Client: The target is competence protein ComEA from Idiomarinaceae: MLYKTLMFASLLTPMAFTAPALAEPWQPAQAQAEAAQQAKVNINHASAEQLAHALRGVGMARAQAIIELRERLGGFTEIEQLLQVKGLGIRTLENNKDKIEL

The starting antibody Fv is: VH: EVQLVQSGAEVKKPGSSVKVSCKASGYTYRFNAVSWVRQAPGQGLEWMGEIVEELGIPYYAQKFQGRVTITADESTSTAYMELSSLRSEDTAVYYCARYKVGDPSDTYWGQGTLVTVSS VL: NFMLTQPHSVSESPGKTVTISCTRSSGSIDDVSVQWYQQRPGSAPTTVIYRNSERPSGVPDRFSGSIDSSSNSASLTISGLKTEDEADYYCQSYEDSTDAGVFGGGTKLTVL

The predicted pose of the binder on its target:
């Protein structure tokens, strides 16, 4: 009597709550959006390590200079402001522009 | 409509300097590069240098390092190229070109300035 | 520092296709972006290709740019040749370490 009712309710209940809400439509789309966002670096919030990792041709010394410039400016408003970092030229900026967000 | 107007032709003696101007009108982009390119008679194009106008940051060809000075006055949308210690080999048409940093899809060229160096 | 080498001249008949090469002397062509300029006699240059293969607004789609890694070269291809295409053509790029521009020697295109 009780075990038959519990068995049917338990099988239907976990499938209804688990499969449609958590597994399929949310994770693939959200994972793709998160991966796309992780392909970019926010130059107003990133650490020097994150900048050096994300930006081609930018090592730790240049990444630290970016942080210092960010502090002097009170934040970046334009990506071209990065050109004020010594050794960060137009080609370095151009090659990384798709990886940068503000 | 964007136009780049350069200063007029100049005749110079060897050992002197020349300063060519390049004024943009109708321009609305921010963060621009202004390049300087010369062409001797019957020869190809030779890149001299460029400047990021709003930042005053110049870049020079190694050949001209020490002889060329590129400056800009953002308030008048005018860039300048000064070439010192002129020789007869510096006789050329000098062009300016302007483009948005990181996006050269719209590049504008000045009409050219003939600089003749003769004794 | 590298050089960009172009043929001195090329020629082809109206309606045909021509390809102008631009070979990088040292380092990889894949490490730079290549621009192409057209210059008619007595005129300033104009851009026909930027970033290897992109066309500015107003440039006809019969102008195309490409990169060939195996020959270490860029190419400008002009299809459906017209007599007004007769001009000098220059490839151009930049040295990464100095941001210095580099022009090829130029190619005179004759449309016969």
């Amino acid at each position: 009597m009780l075990y038959k009712t519990l068995m049917f309710a338990s099988l239907l209940t976990p499938m209804a709550f688990t499969a449609p809400a958590l597994a399929e439509p949310w994770q693939p789309a959200q994972a793709q959006a998160e991966a796309a966002q992780q392909a970019k670096v926010n130059i107003n919030h990133a650490s020097a390590e994150q900048l050096a990792h994300a930006l081609r041709g930018v090592g730790m010394a240049r990444a630290q200079a970016i942080i210092e410039l960010r502090e002097r400016l009170g934040g970046f408003t334009e990506i071209e402001q990065l050109l004020q970092v010594k050794g960060l030229g137009i080609r370095t900026l151009e090659n990384n522009k798709d990886k940068i967000e503000l | 409509e964007v136009q780049l107007v350069q200063s007029g032709a100049e005749v110079k003696k060897p050992g002197s300097s020349v300063k060519v101007s390049c004024k943009a009108s109708g321009y609305t982009y921010r963060f621009n590069a202004v390049s300087w390119v010369r062409q001797a008679p019957g020869q190809g194009l030779e890149w001299m240098g460029e400047i990021v106008e709003e930042l005053g940051i110049p870049y020079y060809a190694q050949k001209f390092q020490g002889r060329v000075t590129i400056t800009a006055d953002e308030s008048t949308s005018t860039a300048y190229m000064e070439l010192s210690s002129l020789r007869s080999e510096d006789t050329a048409v000098y062009y300016c070109a302007r483009y948005k940093v990181g996006d050269p899809s719209d590049t504008y060229w000045g009409q050219g300035t003939l600089v003749t160096v003769s004794s | 520092n590298f050089m960009l080498t172009q043929p001195h001249s090329v020629s082809e008949s109206p309606g045909k296709t021509v390809t102008i090469s631009c070979t990088r002397s040292s380092g990889s062509i894949d490490d730079v972006s290549v621009q192409w300029y057209q210059q008619r006699p007595g005129s300033a240059p104009t851009t026909v290709i930027y970033r290897n293969s992109e066309r500015p607004s107003g440039v006809p789609d019969r102008f195309s740019g490409s990169i060939d890694s195996s020959s270490n070269s860029a190419s400008l291809t002009i299809s459906g040749l017209k007599t007004e295409d007769e001009a000098d053509y220059y490839c151009q790029s930049y040295e990464d370490s100095t941001d210095a521009g580099v022009f090829g020697g130029g190619t005179k295109l004759t449309v016969l």

Consultant: All structures and binding outcomes here are computed predictions, not laboratory measurements.

Client: Numbering sequentially along each chain, the first variant changes VL tyrosine 94 to tryptophan and VL aspartate 96 to tyrosine. The original tyrosine rests against target Arg91, which the aspartate only grazes. Might it bind more poorly?

Consultant: No, predicted binding is similar, so the starting sequence remains the working design. Both new rings contact target Arg91, and VL Tyr96 also reaches Asn95. Lost VH contacts with target Glu80 and Lys97 may offset the gains.

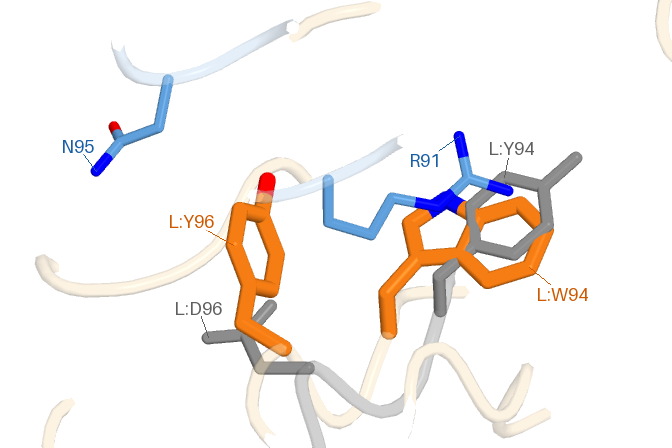
VL tyrosine 94 to tryptophan and aspartate 96 to tyrosine appear beside target Arg91 and Asn95, with old side chains gray, new ones orange and target residues blue. Each close-up shows one of several predicted models, with close polar atoms joined by dashes; the description keeps to bonds found in a majority of the models.

Client: VH Tyr59 touches target Ile90, while VL Asp99 touches Gly89 and holds Arg91 through a salt bridge and a bond to its backbone. Could VH tyrosine 59 to glutamine with VL aspartate 99 to isoleucine give a tighter hold?

Consultant: No, a looser hold is predicted, and neither change stays. VH Gln59 only brushes target Gly89, and VL Ile99 has no stable contact. Losing both ring packing and a charge partner probably hurts.

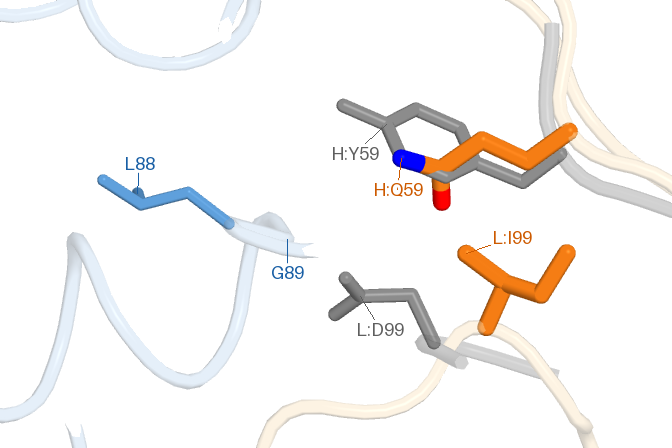
VH tyrosine 59 to glutamine and VL aspartate 99 to isoleucine appear near target Leu88 and Gly89, with the old binder overlaid on the new pose.

Client: VH Leu55 lies against target Leu83 and Gln84, and VH Val101 against Glu80. Is binding impaired by changing VH leucine 55 to tyrosine and valine 101 to isoleucine?

Consultant: Not at all; it is predicted to improve, and both changes enter the working design. VH Tyr55 meets target Gln81 and Gln84, while VH Ile101 meets Ile90. A polar-tipped ring plausibly suits the glutamines, and isoleucine finds a hydrophobic partner, though their contributions cannot be separated.

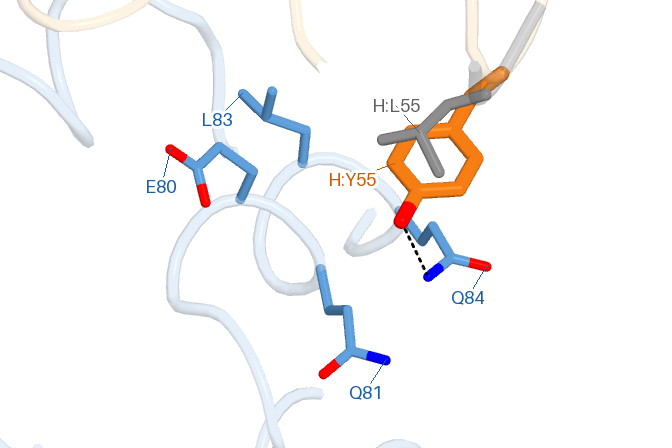
VH leucine 55 to tyrosine is shown with target Glu80, Gln81, Leu83 and Gln84.

Client: VH Tyr55 now touches those glutamines, and VL Tyr94 hydrogen-bonds to target Arg91. Does VH tyrosine 55 to phenylalanine with VL tyrosine 94 to arginine give the target a stronger partner?

Consultant: No, a far weaker one is predicted, so the working design stands. VH Phe55 keeps both glutamine contacts and adds target Glu80. VL Arg94 pairs with target Glu94 but also presses against Arg91, which loses its bonds to VH Glu50 and Tyr99. The added positive charge may disrupt that network.

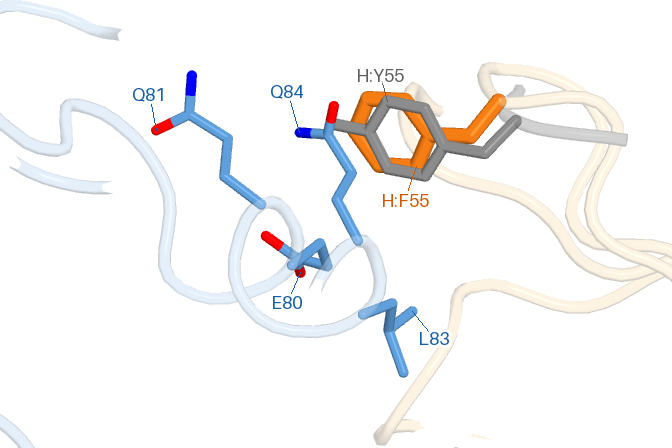
VH tyrosine 55 to phenylalanine is shown with target Glu80, Gln81, Leu83 and Gln84.

Client: Take VH glutamate 54 to isoleucine and aspartate 106 to serine, where neither original residue steadily contacts the target. Might this variant bind more poorly?

Consultant: No, it is expected to bind better, and both changes carry forward. Neither new residue has a steady contact either, and contacts with target Leu83 and Lys97 are lost elsewhere, so contacts do not explain the gain. Shedding two negative charges might help against a site containing several glutamates.

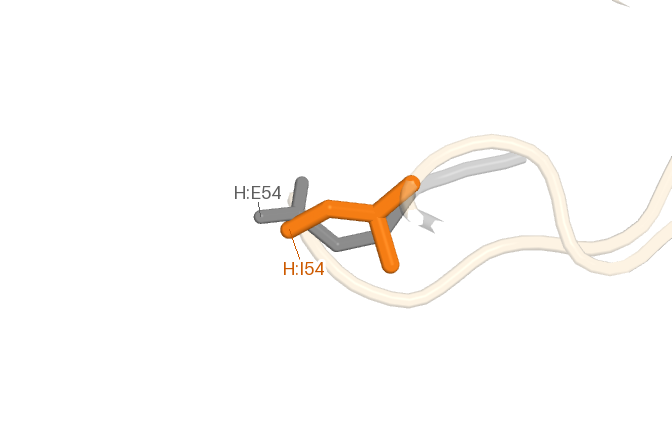
VH glutamate 54 to isoleucine is shown with no target residue near enough to draw.

Client: VH Phe31 rests on target Glu78 and Glu80, and VH Glu50 forms a salt bridge with Arg91. Could VH phenylalanine 31 to isoleucine with glutamate 50 to alanine tighten the hold?

Consultant: No, the modelled hold is much looser, and both are dropped. VH Ile31 keeps the same neighbours, but VH Ala50 cannot pair with target Arg91, which also loses its bond to VH Tyr99. A new salt bridge from VL Asp96 to that arginine apparently cannot compensate.

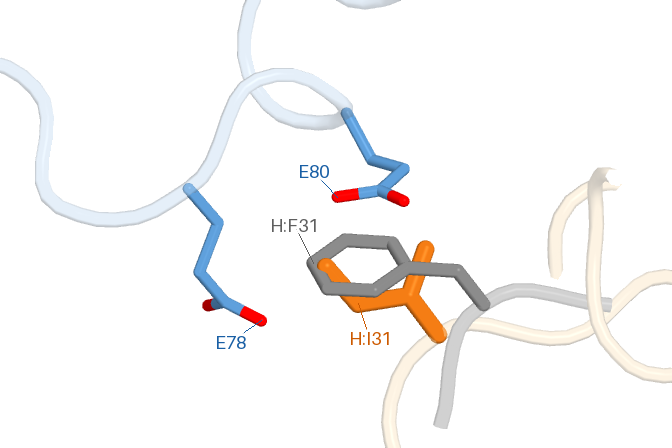
VH phenylalanine 31 to isoleucine appears beside target Glu78 and Glu80.

Client: VH Tyr55 covers target Gln81, Leu83 and Gln84, hydrogen-bonding to the last, and the VH Gly102 backbone bonds to target Glu94. Is binding impaired by VH tyrosine 55 to glutamine with glycine 102 to tyrosine?

Consultant: Yes, severely in the prediction, so neither is kept. No reliable bound arrangement emerges, leaving no contacts to interpret. Removing one ring may cost packing, while adding another may cause crowding.

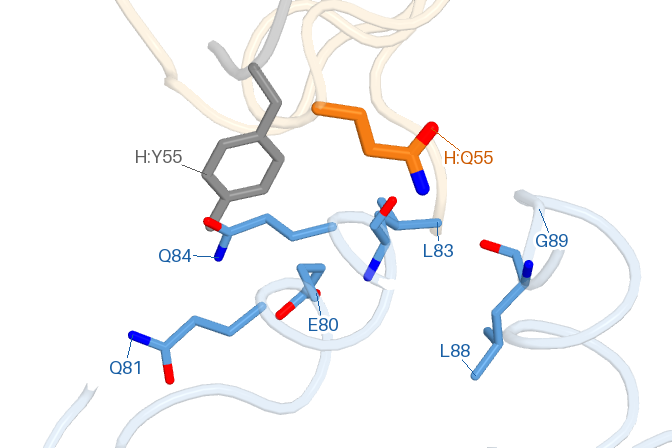
VH tyrosine 55 to glutamine is overlaid on the earlier design's pose, near target Glu80, Gln81, Leu83 and Gln84.

Client: VH Phe31 contacts target Glu78 and Glu80, and VH Ile101 contacts Leu83 and Ile90. Does VH phenylalanine 31 to asparagine with isoleucine 101 to valine make a stronger partner?

Consultant: No, a much weaker one is expected, and the working design is unchanged. The binder's placement is uncertain, so contacts offer no explanation. Both changes shrink nonpolar surface, which may matter, although the starting design accommodates that valine.

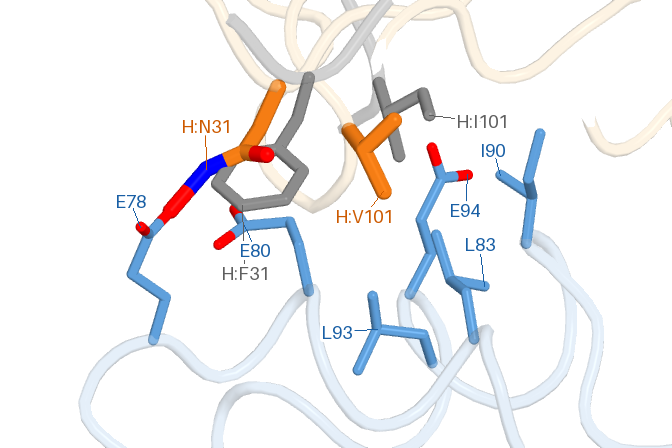
VH phenylalanine 31 to asparagine and isoleucine 101 to valine appear with target residues including Glu78, Glu80, Leu83 and Ile90.

Client: VH Ile57 skims target Leu83 and Gln84, while VL Tyr94 lies against Arg91 and bonds to it. Might VH isoleucine 57 to valine with VL tyrosine 94 to serine weaken binding?

Consultant: Yes, poorer binding is expected, so both are set aside. VH Val57 remains peripheral. VL Ser94 still touches target Arg91 but makes no hydrogen bond, suggesting that a short hydroxyl side chain cannot match tyrosine's reach.

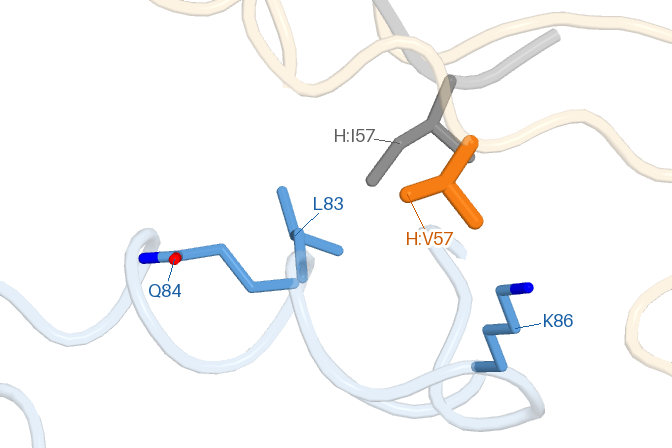
VH isoleucine 57 to valine is shown with target Leu83, Gln84 and Lys86.

Client: VH Gly102 bonds through its backbone to target Glu94, and VL Arg51 sits near the similarly charged target Lys97. Could VH glycine 102 to leucine with VL arginine 51 to threonine give a tighter hold?

Consultant: Yes, a tighter hold is predicted, and both join the working design. VH Leu102 nestles against target Ile79, Glu80, Leu93 and Glu94, and its backbone bonds to Lys97. VL Thr51 has no lasting contact. Elsewhere, VH Tyr29, VL Asp31 and VL Val32 gain contacts. Filling a partly hydrophobic patch and relieving charge repulsion could both contribute.

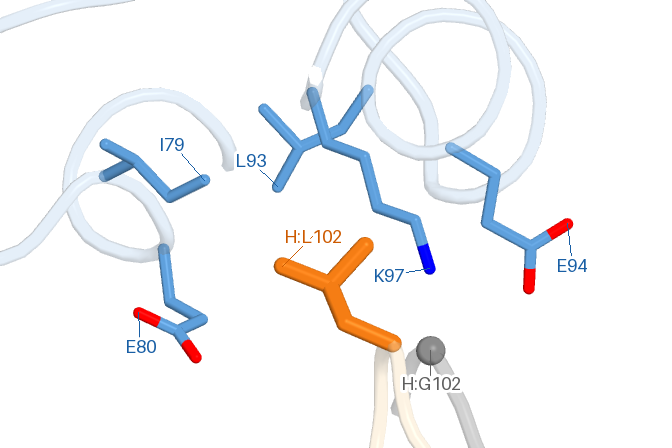
VH glycine 102 to leucine appears among target Ile79, Glu80, Leu93, Glu94 and Lys97.

Client: VH Ser106 has no steady partner, and VL Val32 touches target Arg91. Is binding impaired by VH serine 106 to arginine with VL valine 32 to tyrosine?

Consultant: No, predicted binding is preserved, but without a gain neither is adopted. VH Arg106 stays unengaged and VL Tyr32 touches the same target arginine, so the extra bulk seems to add little.

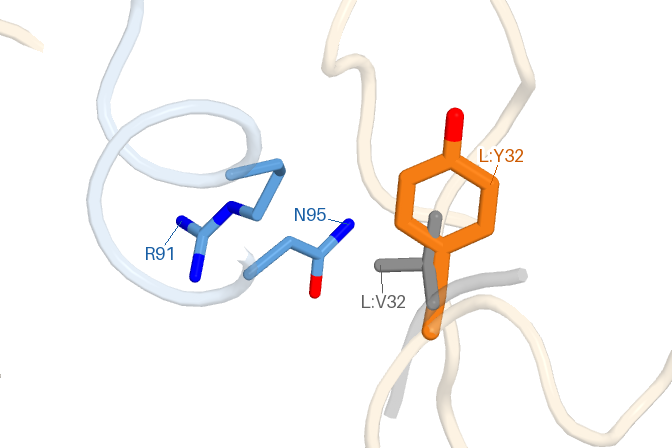
VL valine 32 to tyrosine appears beside target Arg91 and Asn95.

Client: VH Tyr55 spans target Gln81, Leu83 and Gln84, and VH Ile57 grazes the latter two. Does VH tyrosine 55 to leucine with isoleucine 57 to phenylalanine make a stronger partner than the working design?

Consultant: No, a far weaker one is computed, and both are discarded. VH Leu55 touches target Leu83 and Gln84 but loses the Gln81 contact and the Gln84 hydrogen bond. VH Phe57 leans on target Gln84, yet a neighbouring ring apparently cannot replace the tyrosine.

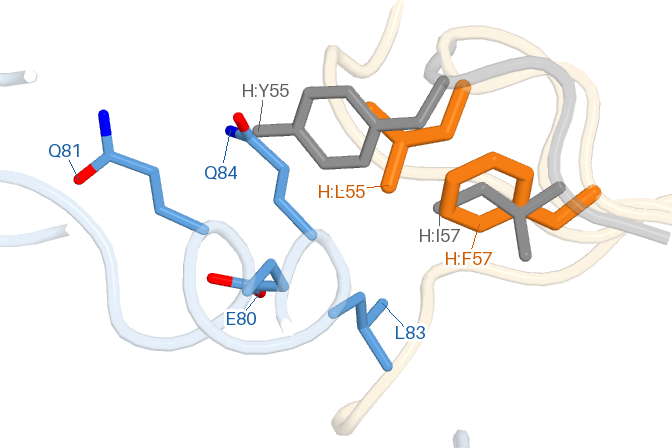
VH tyrosine 55 to leucine and isoleucine 57 to phenylalanine appear with target Glu80, Gln81, Leu83 and Gln84.

Client: VH Tyr55 and VL Tyr94 combine packing with hydrogen bonds to target Gln84 and Arg91, respectively. Might a variant with VH tyrosine 55 to asparagine and VL tyrosine 94 to glutamine bind more poorly?

Consultant: Yes, much poorer binding is expected, so the tyrosines stay. VH Asn55 bonds to the backbone of target Leu83, VL Gln94 disengages, and target Arg91 loses its bonds to VH Glu50 and Tyr99. Amides can hydrogen-bond, but probably lack the broad surface these positions need.

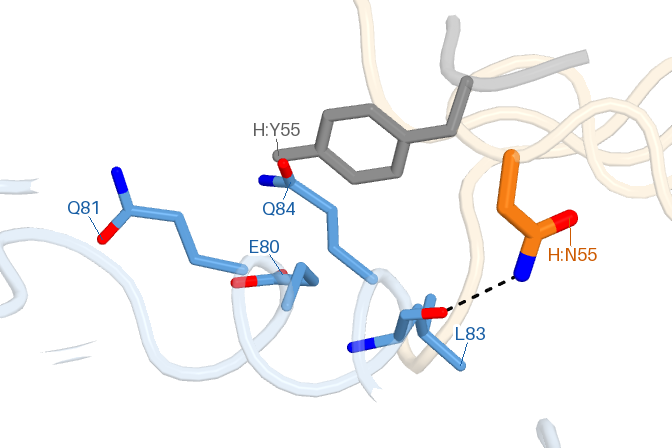
VH tyrosine 55 to asparagine is shown with target Glu80, Gln81, Leu83 and Gln84.

Client: VH Glu50 pairs with target Arg91, and VH Val52 touches Ile90. Could VH glutamate 50 to arginine with valine 52 to phenylalanine tighten the hold?

Consultant: No, a far looser hold is predicted, and neither is retained. There is no dependable docking to inspect. Plausibly, the new arginine repels target Arg91 and the ring crowds Ile90.

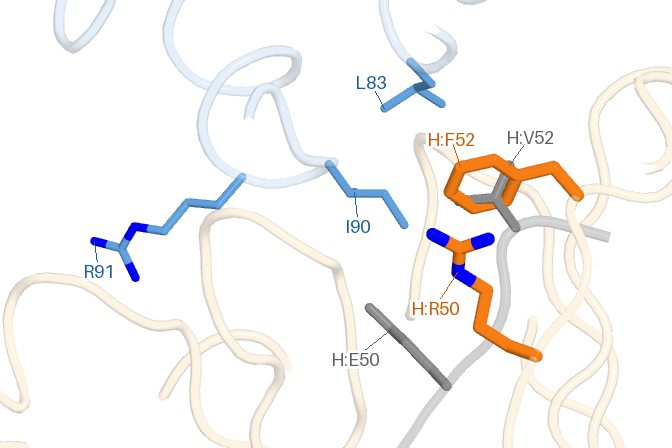
VH glutamate 50 to arginine and valine 52 to phenylalanine appear with target Leu83, Ile90 and Arg91.

Client: VH Tyr99 hydrogen-bonds to target Arg91, while VL Asp99 bonds to that residue's backbone and touches Gly89. Is binding impaired by VH tyrosine 99 to arginine with VL aspartate 99 to arginine?

Consultant: Yes, it is predicted to be greatly impaired, so the working design stands. The binder shifts, with VL Arg99 against target Ile90 and VH Arg99 scarcely reaching it. The VH Glu50 salt bridge disappears, consistent with added positive charges pushing target Arg91 away.

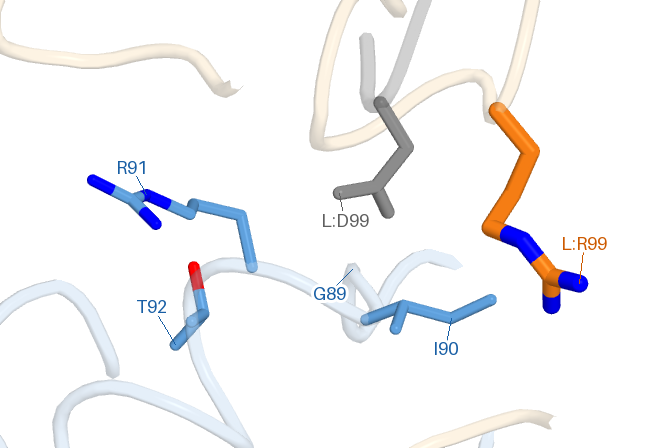
VL aspartate 99 to arginine is shown with target Gly89, Ile90, Arg91 and Thr92.

Client: VH Val52 touches target Ile90, and VH Leu102 sits against Ile79, Glu80, Leu93 and Glu94. Does VH valine 52 to tyrosine with leucine 102 to tyrosine give the target a stronger partner?

Consultant: No, a much weaker one is predicted, and both are rejected. The complex is too uncertain to assign contacts. The rings may be too bulky for spaces that suit aliphatic side chains.

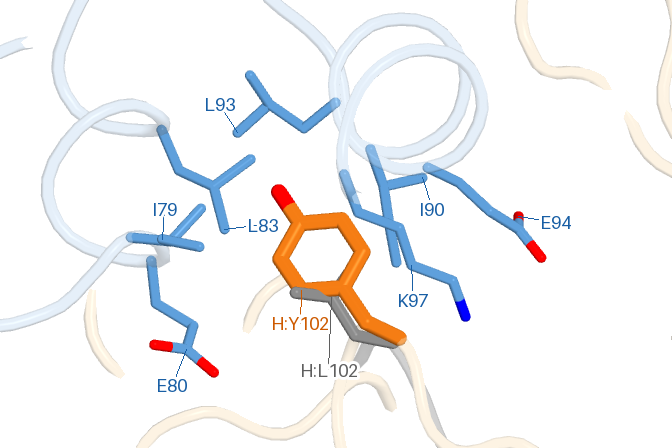
VH leucine 102 to tyrosine appears among target residues including Ile79, Glu80, Leu93, Glu94 and Lys97.

Client: Which design is best overall?

Consultant: The best in these predictions is: VH: EVQLVQSGAEVKKPGSSVKVSCKASGYTYRFNAVSWVRQAPGQGLEWMGEIVEIYGIPYYAQKFQGRVTITADESTSTAYMELSSLRSEDTAVYYCARYKILDPSSTYWGQGTLVTVSS VL: NFMLTQPHSVSESPGKTVTISCTRSSGSIDDVSVQWYQQRPGSAPTTVIYTNSERPSGVPDRFSGSIDSSSNSASLTISGLKTEDEADYYCQSYEDSTDAGVFGGGTKLTVL

It carries VH glutamate 54 to isoleucine, leucine 55 to tyrosine, valine 101 to isoleucine, glycine 102 to leucine and aspartate 106 to serine, plus VL arginine 51 to threonine. Its interface is confidently modelled, and its predicted binding is far better than at the start.

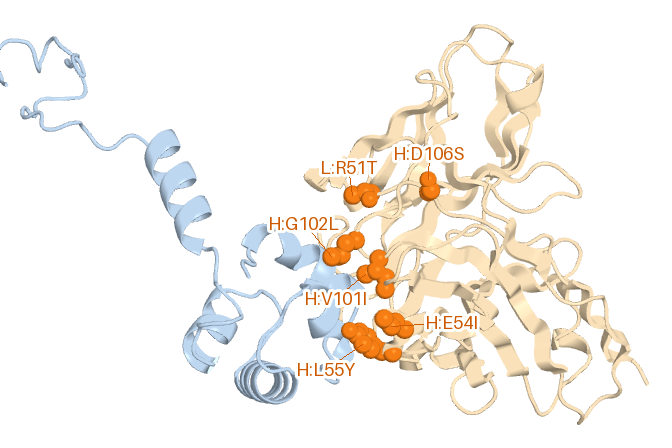
The whole final complex shows the target in pale blue, the binder in pale orange and side chains differing from the start as orange spheres.

Client: What does this target want from a binder?

Consultant: Because the changes come in pairs, individual preferences are inferences. The predictions favor surrounding target Arg91 with acidic and aromatic groups: VH Glu50 for the salt bridge, VL Asp99 for its backbone, and VH Tyr99 and VL Tyr94 for hydrogen bonds. Tryptophan also appears tolerated at VL 94.

They favor aliphatic side chains at VH 52, 101 and 102 against target Ile79, Leu83, Ile90 and Leu93, and tyrosine at VH 55 across target Gln81, Leu83 and Gln84. VH Tyr29, Arg30 and Phe31 meet target Glu78 and Glu80 with a hydrogen bond, a salt bridge and packing.

They argue against arginine at VH 50, VH 99, VL 94 or VL 99, and possibly near target Lys97. They also disfavor rings at VH 52 or 102, and smaller replacements for the tyrosines at VH 55 and VL 94.